Student: The target is a Bacteroidota protein, the ferredoxin subunit of nitrite reductase or a ring-hydroxylating dioxygenase, possibly just one domain.

Target sequence: MKQILASFCLLLLLSCSGDDSTNNCNYLLNVGVNTTINLNLPQFSQLMFTSNSVYIPNQGNAGIIVINAGTGLYAWDAADPNHQLTNCSLLTIEGANGKCGCSDENEYSLFTGLSVNNPLPCALKAYRVTPLSNNQYSITN

Starting minibinder: SDEEFKKIKKEMEELFKAMYEHRKEYLNTPEEKQQFYEHQLEIMLLKYGGENAEKVKKTVEELYEEIVLQ

Modelled complex:
């Protein structure tokens, strides 16, 4: 009882410090996202396999990239989080990475959301993925 | 001001064209094109709206008709 209560209080302290990187990274717009994908459909069926990704247009800042990371589906905004949204700052899928079209060539792992070549202050903007029934998932913020 | 909006309009045109080129292969049906329009309108109003909201809306409609619907 005492150790469980103490451990629970410590976990709460860690949760309080969990103000996410989106507050410290203000380059991207807060665009509403509320969509559902179905992996039984041809356009999404690649997501049944680890390391595969798909692009969803017309969501978030520049669309959404979804990857099967093996541990689950991760959903990232397709805009470079280290730039304000501009004509070059749109990410393209290159293997398991997303690459910025700007001259700095920022590149991010779709498995982690973190930059792969140089340390950068902002990780990819994430969206919540919630499993539903029958290979369906909601993607929301 | 009118001069400030001219700069905004140029930025909107450049961004709209880049957004279209980035995903145009996914915009094959009237419904998909309409979703692109609505998404662009949301983006441009968030980024440039405020007192310019009506001018922004008009600009997005013109760009959509000129670039997407042709």
């Amino acid at each position: 009882m005492k150790q469980i209560l103490a451990s629970f209080c410590l976990l709460l302290l860690l949760s309080c410090s969990g103000d996410d990187s989106t507050n410290n990274c203000n380059y991207l717009l807060n665009v509403g996202v509320n969509t559902t994908i179905n992996l039984n459909l041809p356009q999404f069926s690649q997501l049944m396999f680890t390391s595969n990704s798909v692009y969803i247009p017309n969501q978030g800042n520049a669309g959404i990239i979804v990857i099967n990371a093996g541990t689950g589906l991760y959903a990232w905004d397709a805009a470079d989080p280290n730039h304000q949204l501009t004509n070059c700052s749109l990410l393209t899928i290159e293997g398991a990475n997303g690459k910025c079209g700007c001259s700095d060539e920022n590149e991010y792992s779709l498995f982690t959301g973190l930059s792969v070549n140089n340390p950068l202050p902002c990780a990819l903007k994430a969206y919540r993925v919630t499993p539903l029934s029958n290979n369906q998932y909601s993607i929301t913020n | 001001s009118d001069e400030e909006f001219k700069k905004i309009k140029k930025e909107m045109e450049e961004l709209f064209k880049a957004m279209y080129e980035h995903r145009k292969e996914y915009l094959n049906t009237p419904e998909e094109k309409q979703q692109f329009y609505e998404h662009q309108l949301e983006i441009m109003l968030l980024k440039y709206g405020g007192e310019n909201a009506e001018k922004v809306k008009k600009t997005v409609e013109e760009l959509y008709e000129e670039i997407v619907l042709q």

Tutor: All structures here are computed, as is every verdict on whether binding strengthens, weakens or holds steady.

Student: The first trial is Q35Y. Binder Q35, in helix 2, only grazes target N58. What happens?

Tutor: Predicted affinity falls sharply, and the binder has no reliable placement. The ring may be too bulky here, though that faint contact explains little.

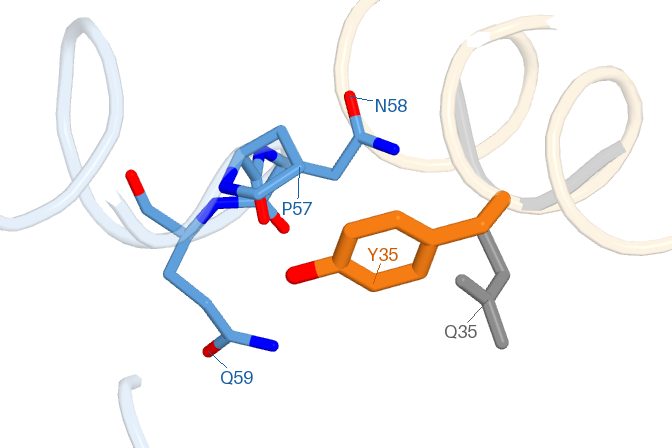
Q35Y overlaid on the baseline pose near P57, N58 and Q59, with the old side chain gray, the new orange and target residues blue. Dashes in these pictures mark polar contacts in a single prediction; the text counts only contacts that most of the models share.

Student: What about R23V with L46G? R23, in helix 1, lies against target Y55 and P57 and hydrogen-bonds to Y55 and the A62 backbone. L46, in helix 2, touches target L29 and V31.

Tutor: The pair is strongly disfavored by the calculation, with no trustworthy pose. Glycine removes a hydrophobic side chain and tends to loosen helices, but either substitution could be responsible.

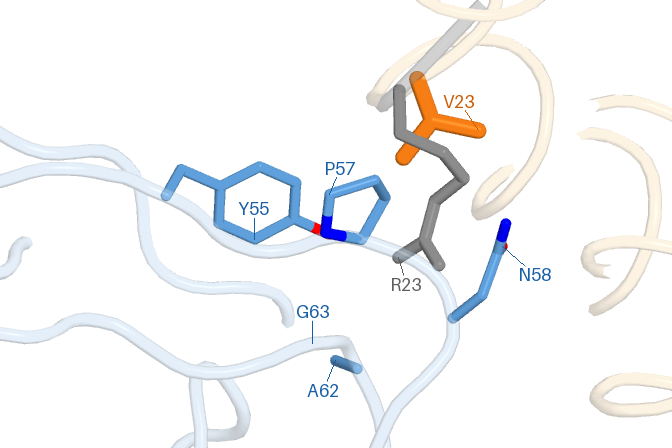
R23V overlaid on the baseline pose near target Y55, P57 and A62.

Student: Binder E42, in helix 2, rests against target V31. How does E42V fare?

Tutor: It is predicted to bind much worse, and its position is uncertain. Valine looks like a hydrophobic match for V31, but its branching close to the backbone may suit the helix poorly.

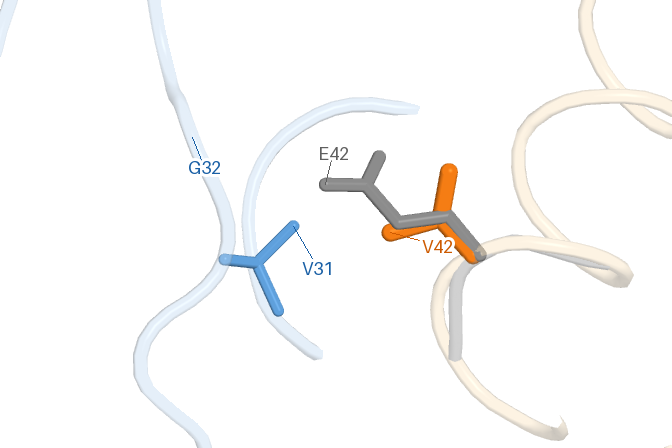
E42V overlaid on the baseline pose beside target V31 and G32.

Student: Next come H39N and K47Q, in helix 2. H39 touches target N58 and Q59 and hydrogen-bonds to the G60 backbone. K47 touches target L29 and hydrogen-bonds to the L85 backbone.

Tutor: Predicted affinity falls. N39 keeps N58 and the G60 bond but loses Q59, while Q47 keeps L29 but loses the L85 bond. Elsewhere, binder R23 and E32 gain contacts, but M19 leaves target L90, and H22 leaves target Y55 and L91. The shorter side chains may let the binder shift.

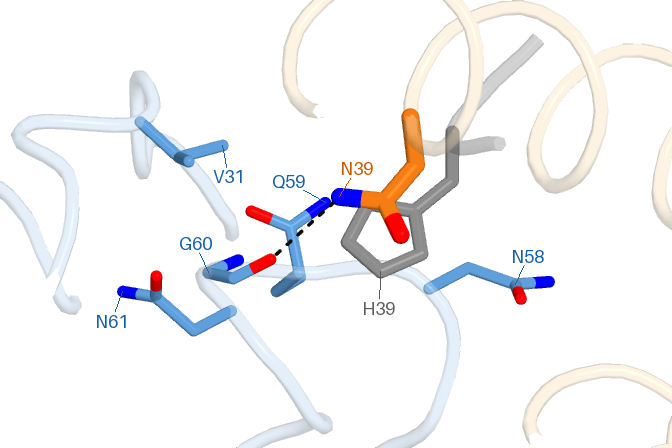
H39N beside target N58, Q59 and G60.

Student: And K47R alone, replacing the lysine that reaches target L29 and L85?

Tutor: The calculation strongly disfavors it and finds no dependable arrangement. The charge is preserved, so perhaps arginine's broader tip fits badly by the L85 backbone.

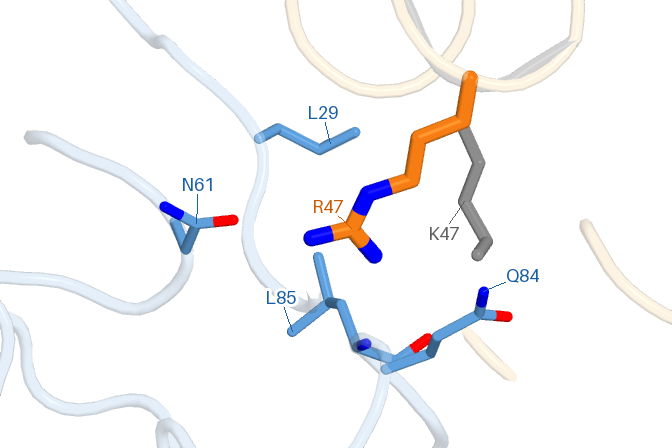
K47R overlaid on the baseline pose near target L29 and L85.

Student: What does R23M do, replacing the arginine that contacts target Y55, P57 and A62?

Tutor: Predicted affinity drops steeply, and the model cannot place the binder with confidence. A nonpolar side chain may be unwelcome beside the polar groups of Y55 and the A62 backbone.

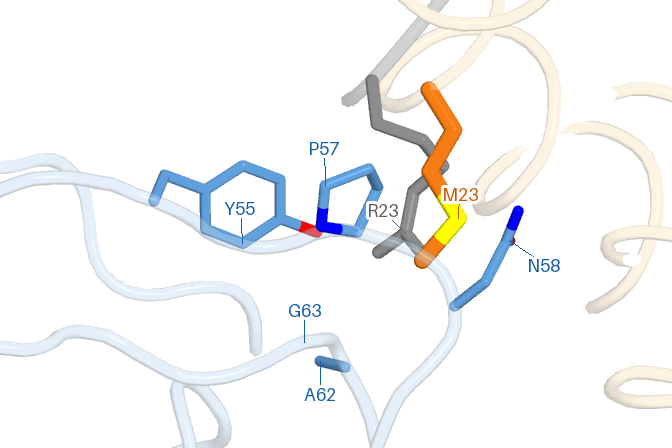
R23M near target Y55, P57 and A62.

Student: Binder F36, in helix 2, leans on N58 in a target loop. What about F36Q?

Tutor: That variant is predicted to bind far worse, with no settled pose. The flat ring may give N58 a surface that flexible glutamine cannot.

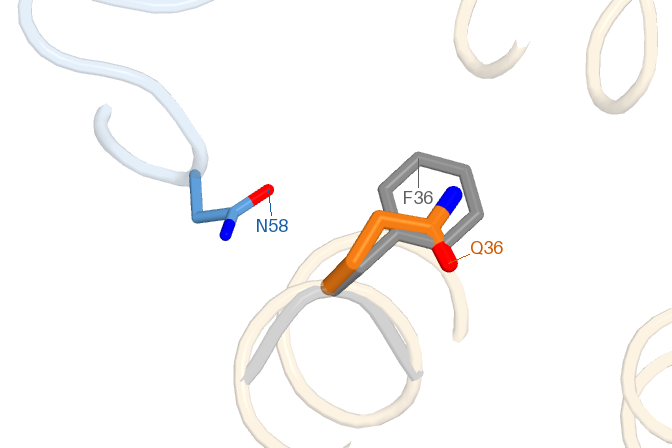
F36Q overlaid on the baseline pose beside target N58.

Student: Now R23M comes with E32Q. R23 meets target Y55, P57 and A62, while E32, in helix 2, just brushes target N58.

Tutor: Together they are heavily disfavored by the calculation, and the pose is unreliable. R23M does that alone, so we learn only that E32Q does not rescue it.

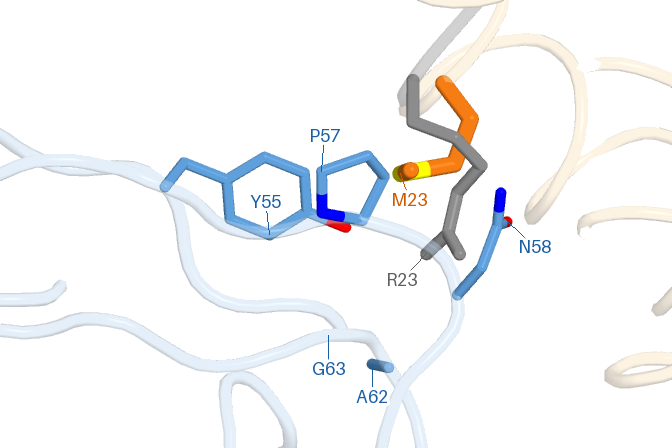
R23M overlaid on the baseline pose near target Y55, P57 and A62.

Student: How about H22R with E42K? H22, in helix 1, touches target Y55 and L90 and hydrogen-bonds to the L91 backbone. E42 touches target V31.

Tutor: Predicted affinity rises, and both substitutions enter the baseline. R22 keeps Y55 and the L91 bond, trading L90 for T92, while K42 still touches V31. Arginine's reach along that strand may help, as may the added positive charge, but neither substitution can be credited separately.

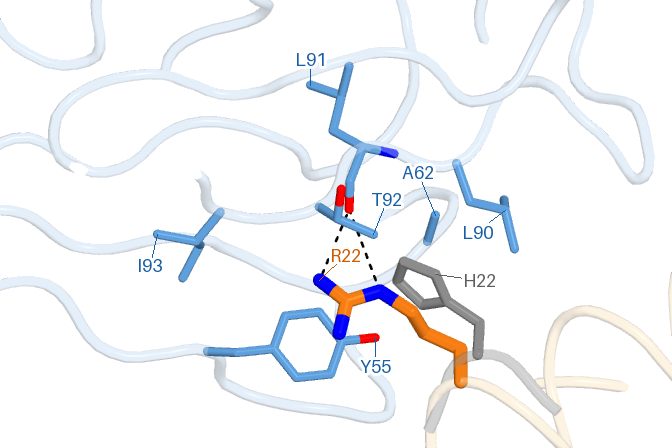
H22R beside target Y55, L90, L91 and T92.

Student: On that baseline, what do E32K and F36I do? Binder E32 skims target N58, and F36 sits against it.

Tutor: The design is predicted to bind much worse and lacks a credible pose. Losing the ring would fit the F36Q result, although the charge reversal could also contribute.

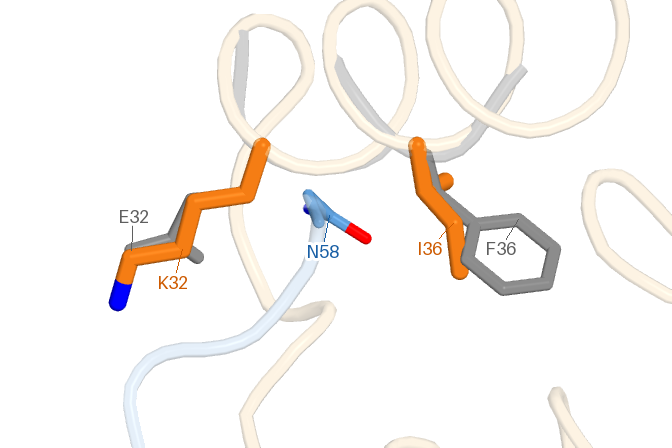
E32K and F36I overlaid on the baseline pose near target N58.

Student: And E32D with K42F? E32 has that light contact with target N58, and K42 lies against target V31.

Tutor: There is a large fall in predicted affinity, with no clear placement. As with valine, a hydrophobic residue at 42 may be unsuitable, but E32D clouds the comparison.

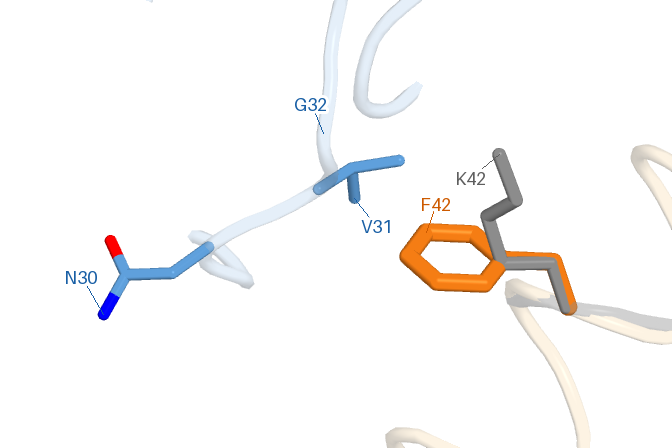
K42F overlaid on the baseline pose near target N30, V31 and G32.

Student: Next are R23L and F36L, replacing the arginine by target Y55, P57 and A62 and the ring by target N58.

Tutor: The calculation strongly disfavors them, leaving the pose unresolved. Both echo earlier losses, a nonpolar residue at 23 and no ring at 36, so either might suffice.

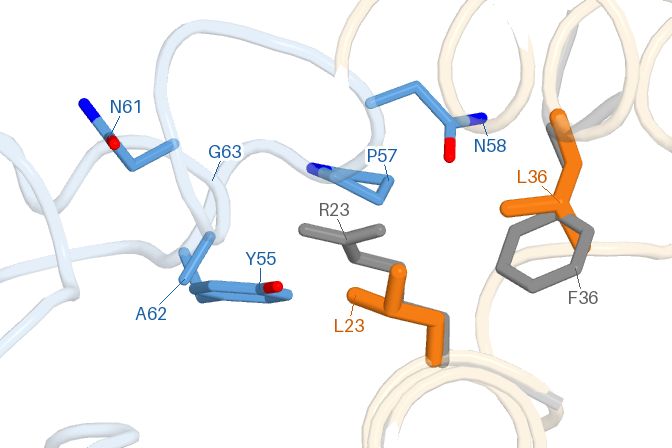
R23L and F36L overlaid on the baseline pose near target Y55, P57 and N58.

Student: What about R23S? Again, the arginine touches target Y55 and P57 and hydrogen-bonds to Y55 and A62.

Tutor: It is predicted to bind far better and joins the baseline. S23 only grazes Y55 and P57, so arginine's hydrogen bonds are dispensable here. Contacts alone do not explain the gain. A small polar residue may let the helix settle without crowding, which would fit the poor results with valine, methionine and leucine.

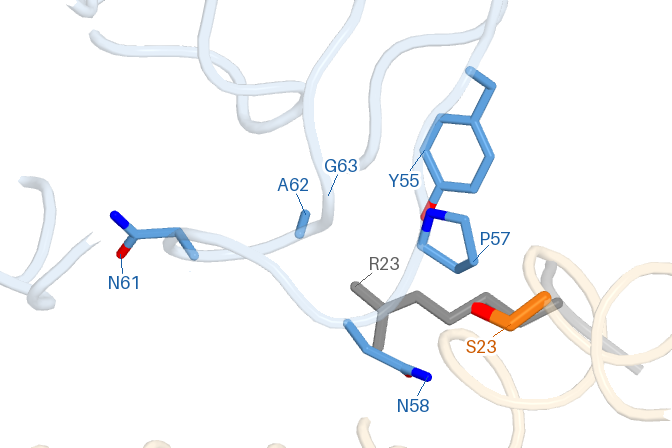
R23S near target Y55, P57 and A62.

Student: In this baseline, binder R22 touches target Y55 and hydrogen-bonds to the L91 backbone. How does R22K compare?

Tutor: Predicted affinity falls a long way. Yet K22 keeps both interactions and adds L90, so the contacts offer no explanation. Arginine's flat tip may matter more than charge alone.

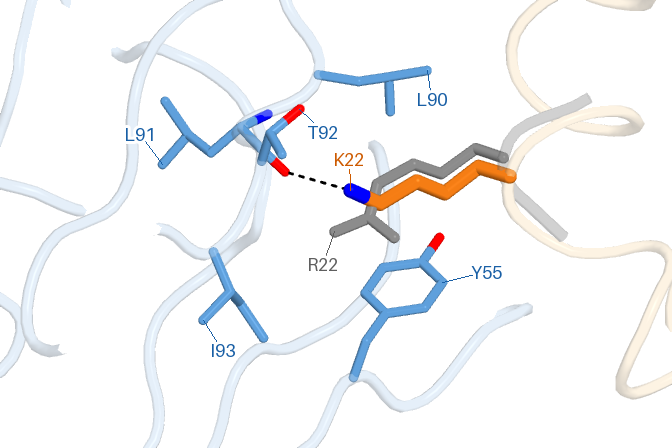
R22K beside target Y55, L90 and L91.

Student: What of M19L with I43L? M19, in helix 1, touches target A62 and L90. I43, in helix 2, touches target L29, V31 and N61.

Tutor: Predicted affinity is about the same, and the baseline stays. L19 keeps both partners, L43 moves to target L85, and binder L46 switches from target L29 to V31. This largely hydrophobic patch seems able to repack around similar side chains.

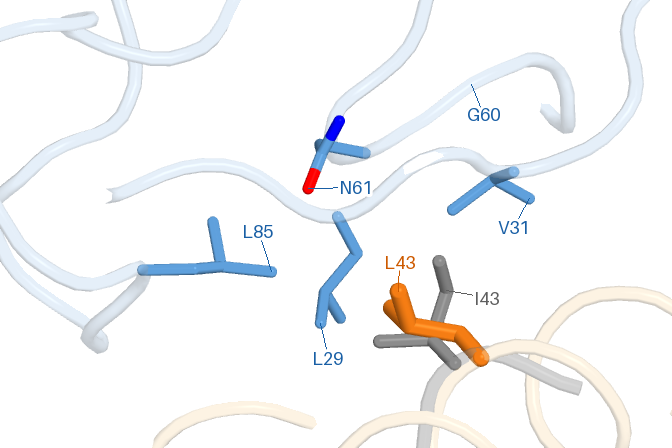
I43L among target L29, V31, N61 and L85.

Student: And H39F? Binder H39 meets target N58 and Q59 and hydrogen-bonds to the G60 backbone.

Tutor: It is predicted to bind much worse, with no convincing pose. Phenylalanine cannot make that hydrogen bond, which probably matters, since asparagine retains both the bond and a defined pose.

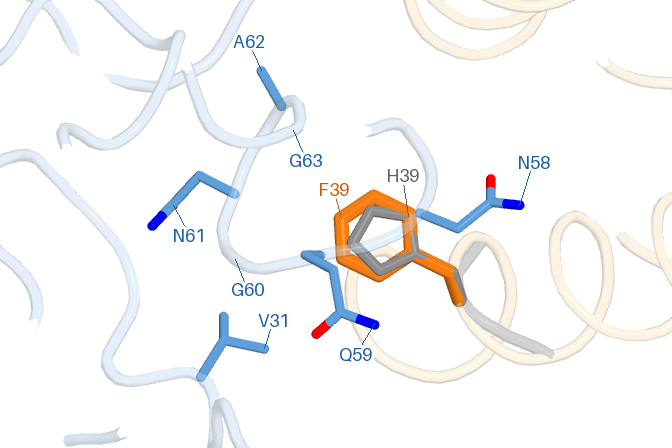
H39F overlaid on the baseline pose near target N58, Q59 and G60.

Student: Which design is best overall?

Tutor: The one carrying H22R, R23S and E42K. It is predicted to bind far better than the start, with a confidently modelled interface.

Final sequence: SDEEFKKIKKEMEELFKAMYERSKEYLNTPEEKQQFYEHQLKIMLLKYGGENAEKVKKTVEELYEEIVLQ

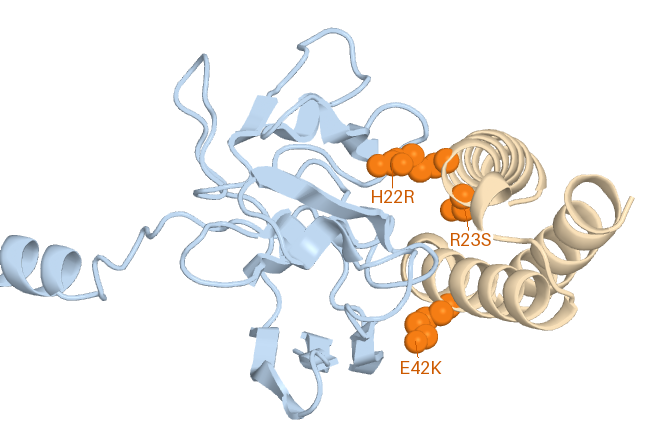
The final complex, with the target pale blue, the binder pale orange and side chains that differ from the start as orange spheres.

Student: So what does this target want from a binder?

Tutor: In helix 1, the predictions favor arginine at 22, against target Y55 and the L91 backbone, and small, polar serine at 23. Binder Y26 covers target Y55 and P57, L15 meets L85 and T86, and E14 and A18 meet N87, though these four positions are untested.

In helix 2, they favor phenylalanine at 36 against target N58, histidine at 39 bonding to the G60 backbone, and lysine at 47 bonding to the L85 backbone. Hydrophobic residues at 19, 43 and 46 cover target A62, L90, L29 and V31, with leucine tolerated at 19 and 43 together. Position 42 seems to suit a long, charged side chain, although K42 makes no clear contact in the final model.

The predictions argue against nonpolar residues at 23 and 42, tyrosine at 35, losing the ring at 36 and phenylalanine at 39. Even swapping lysine and arginine, at either 22 or 47, is strongly disfavored.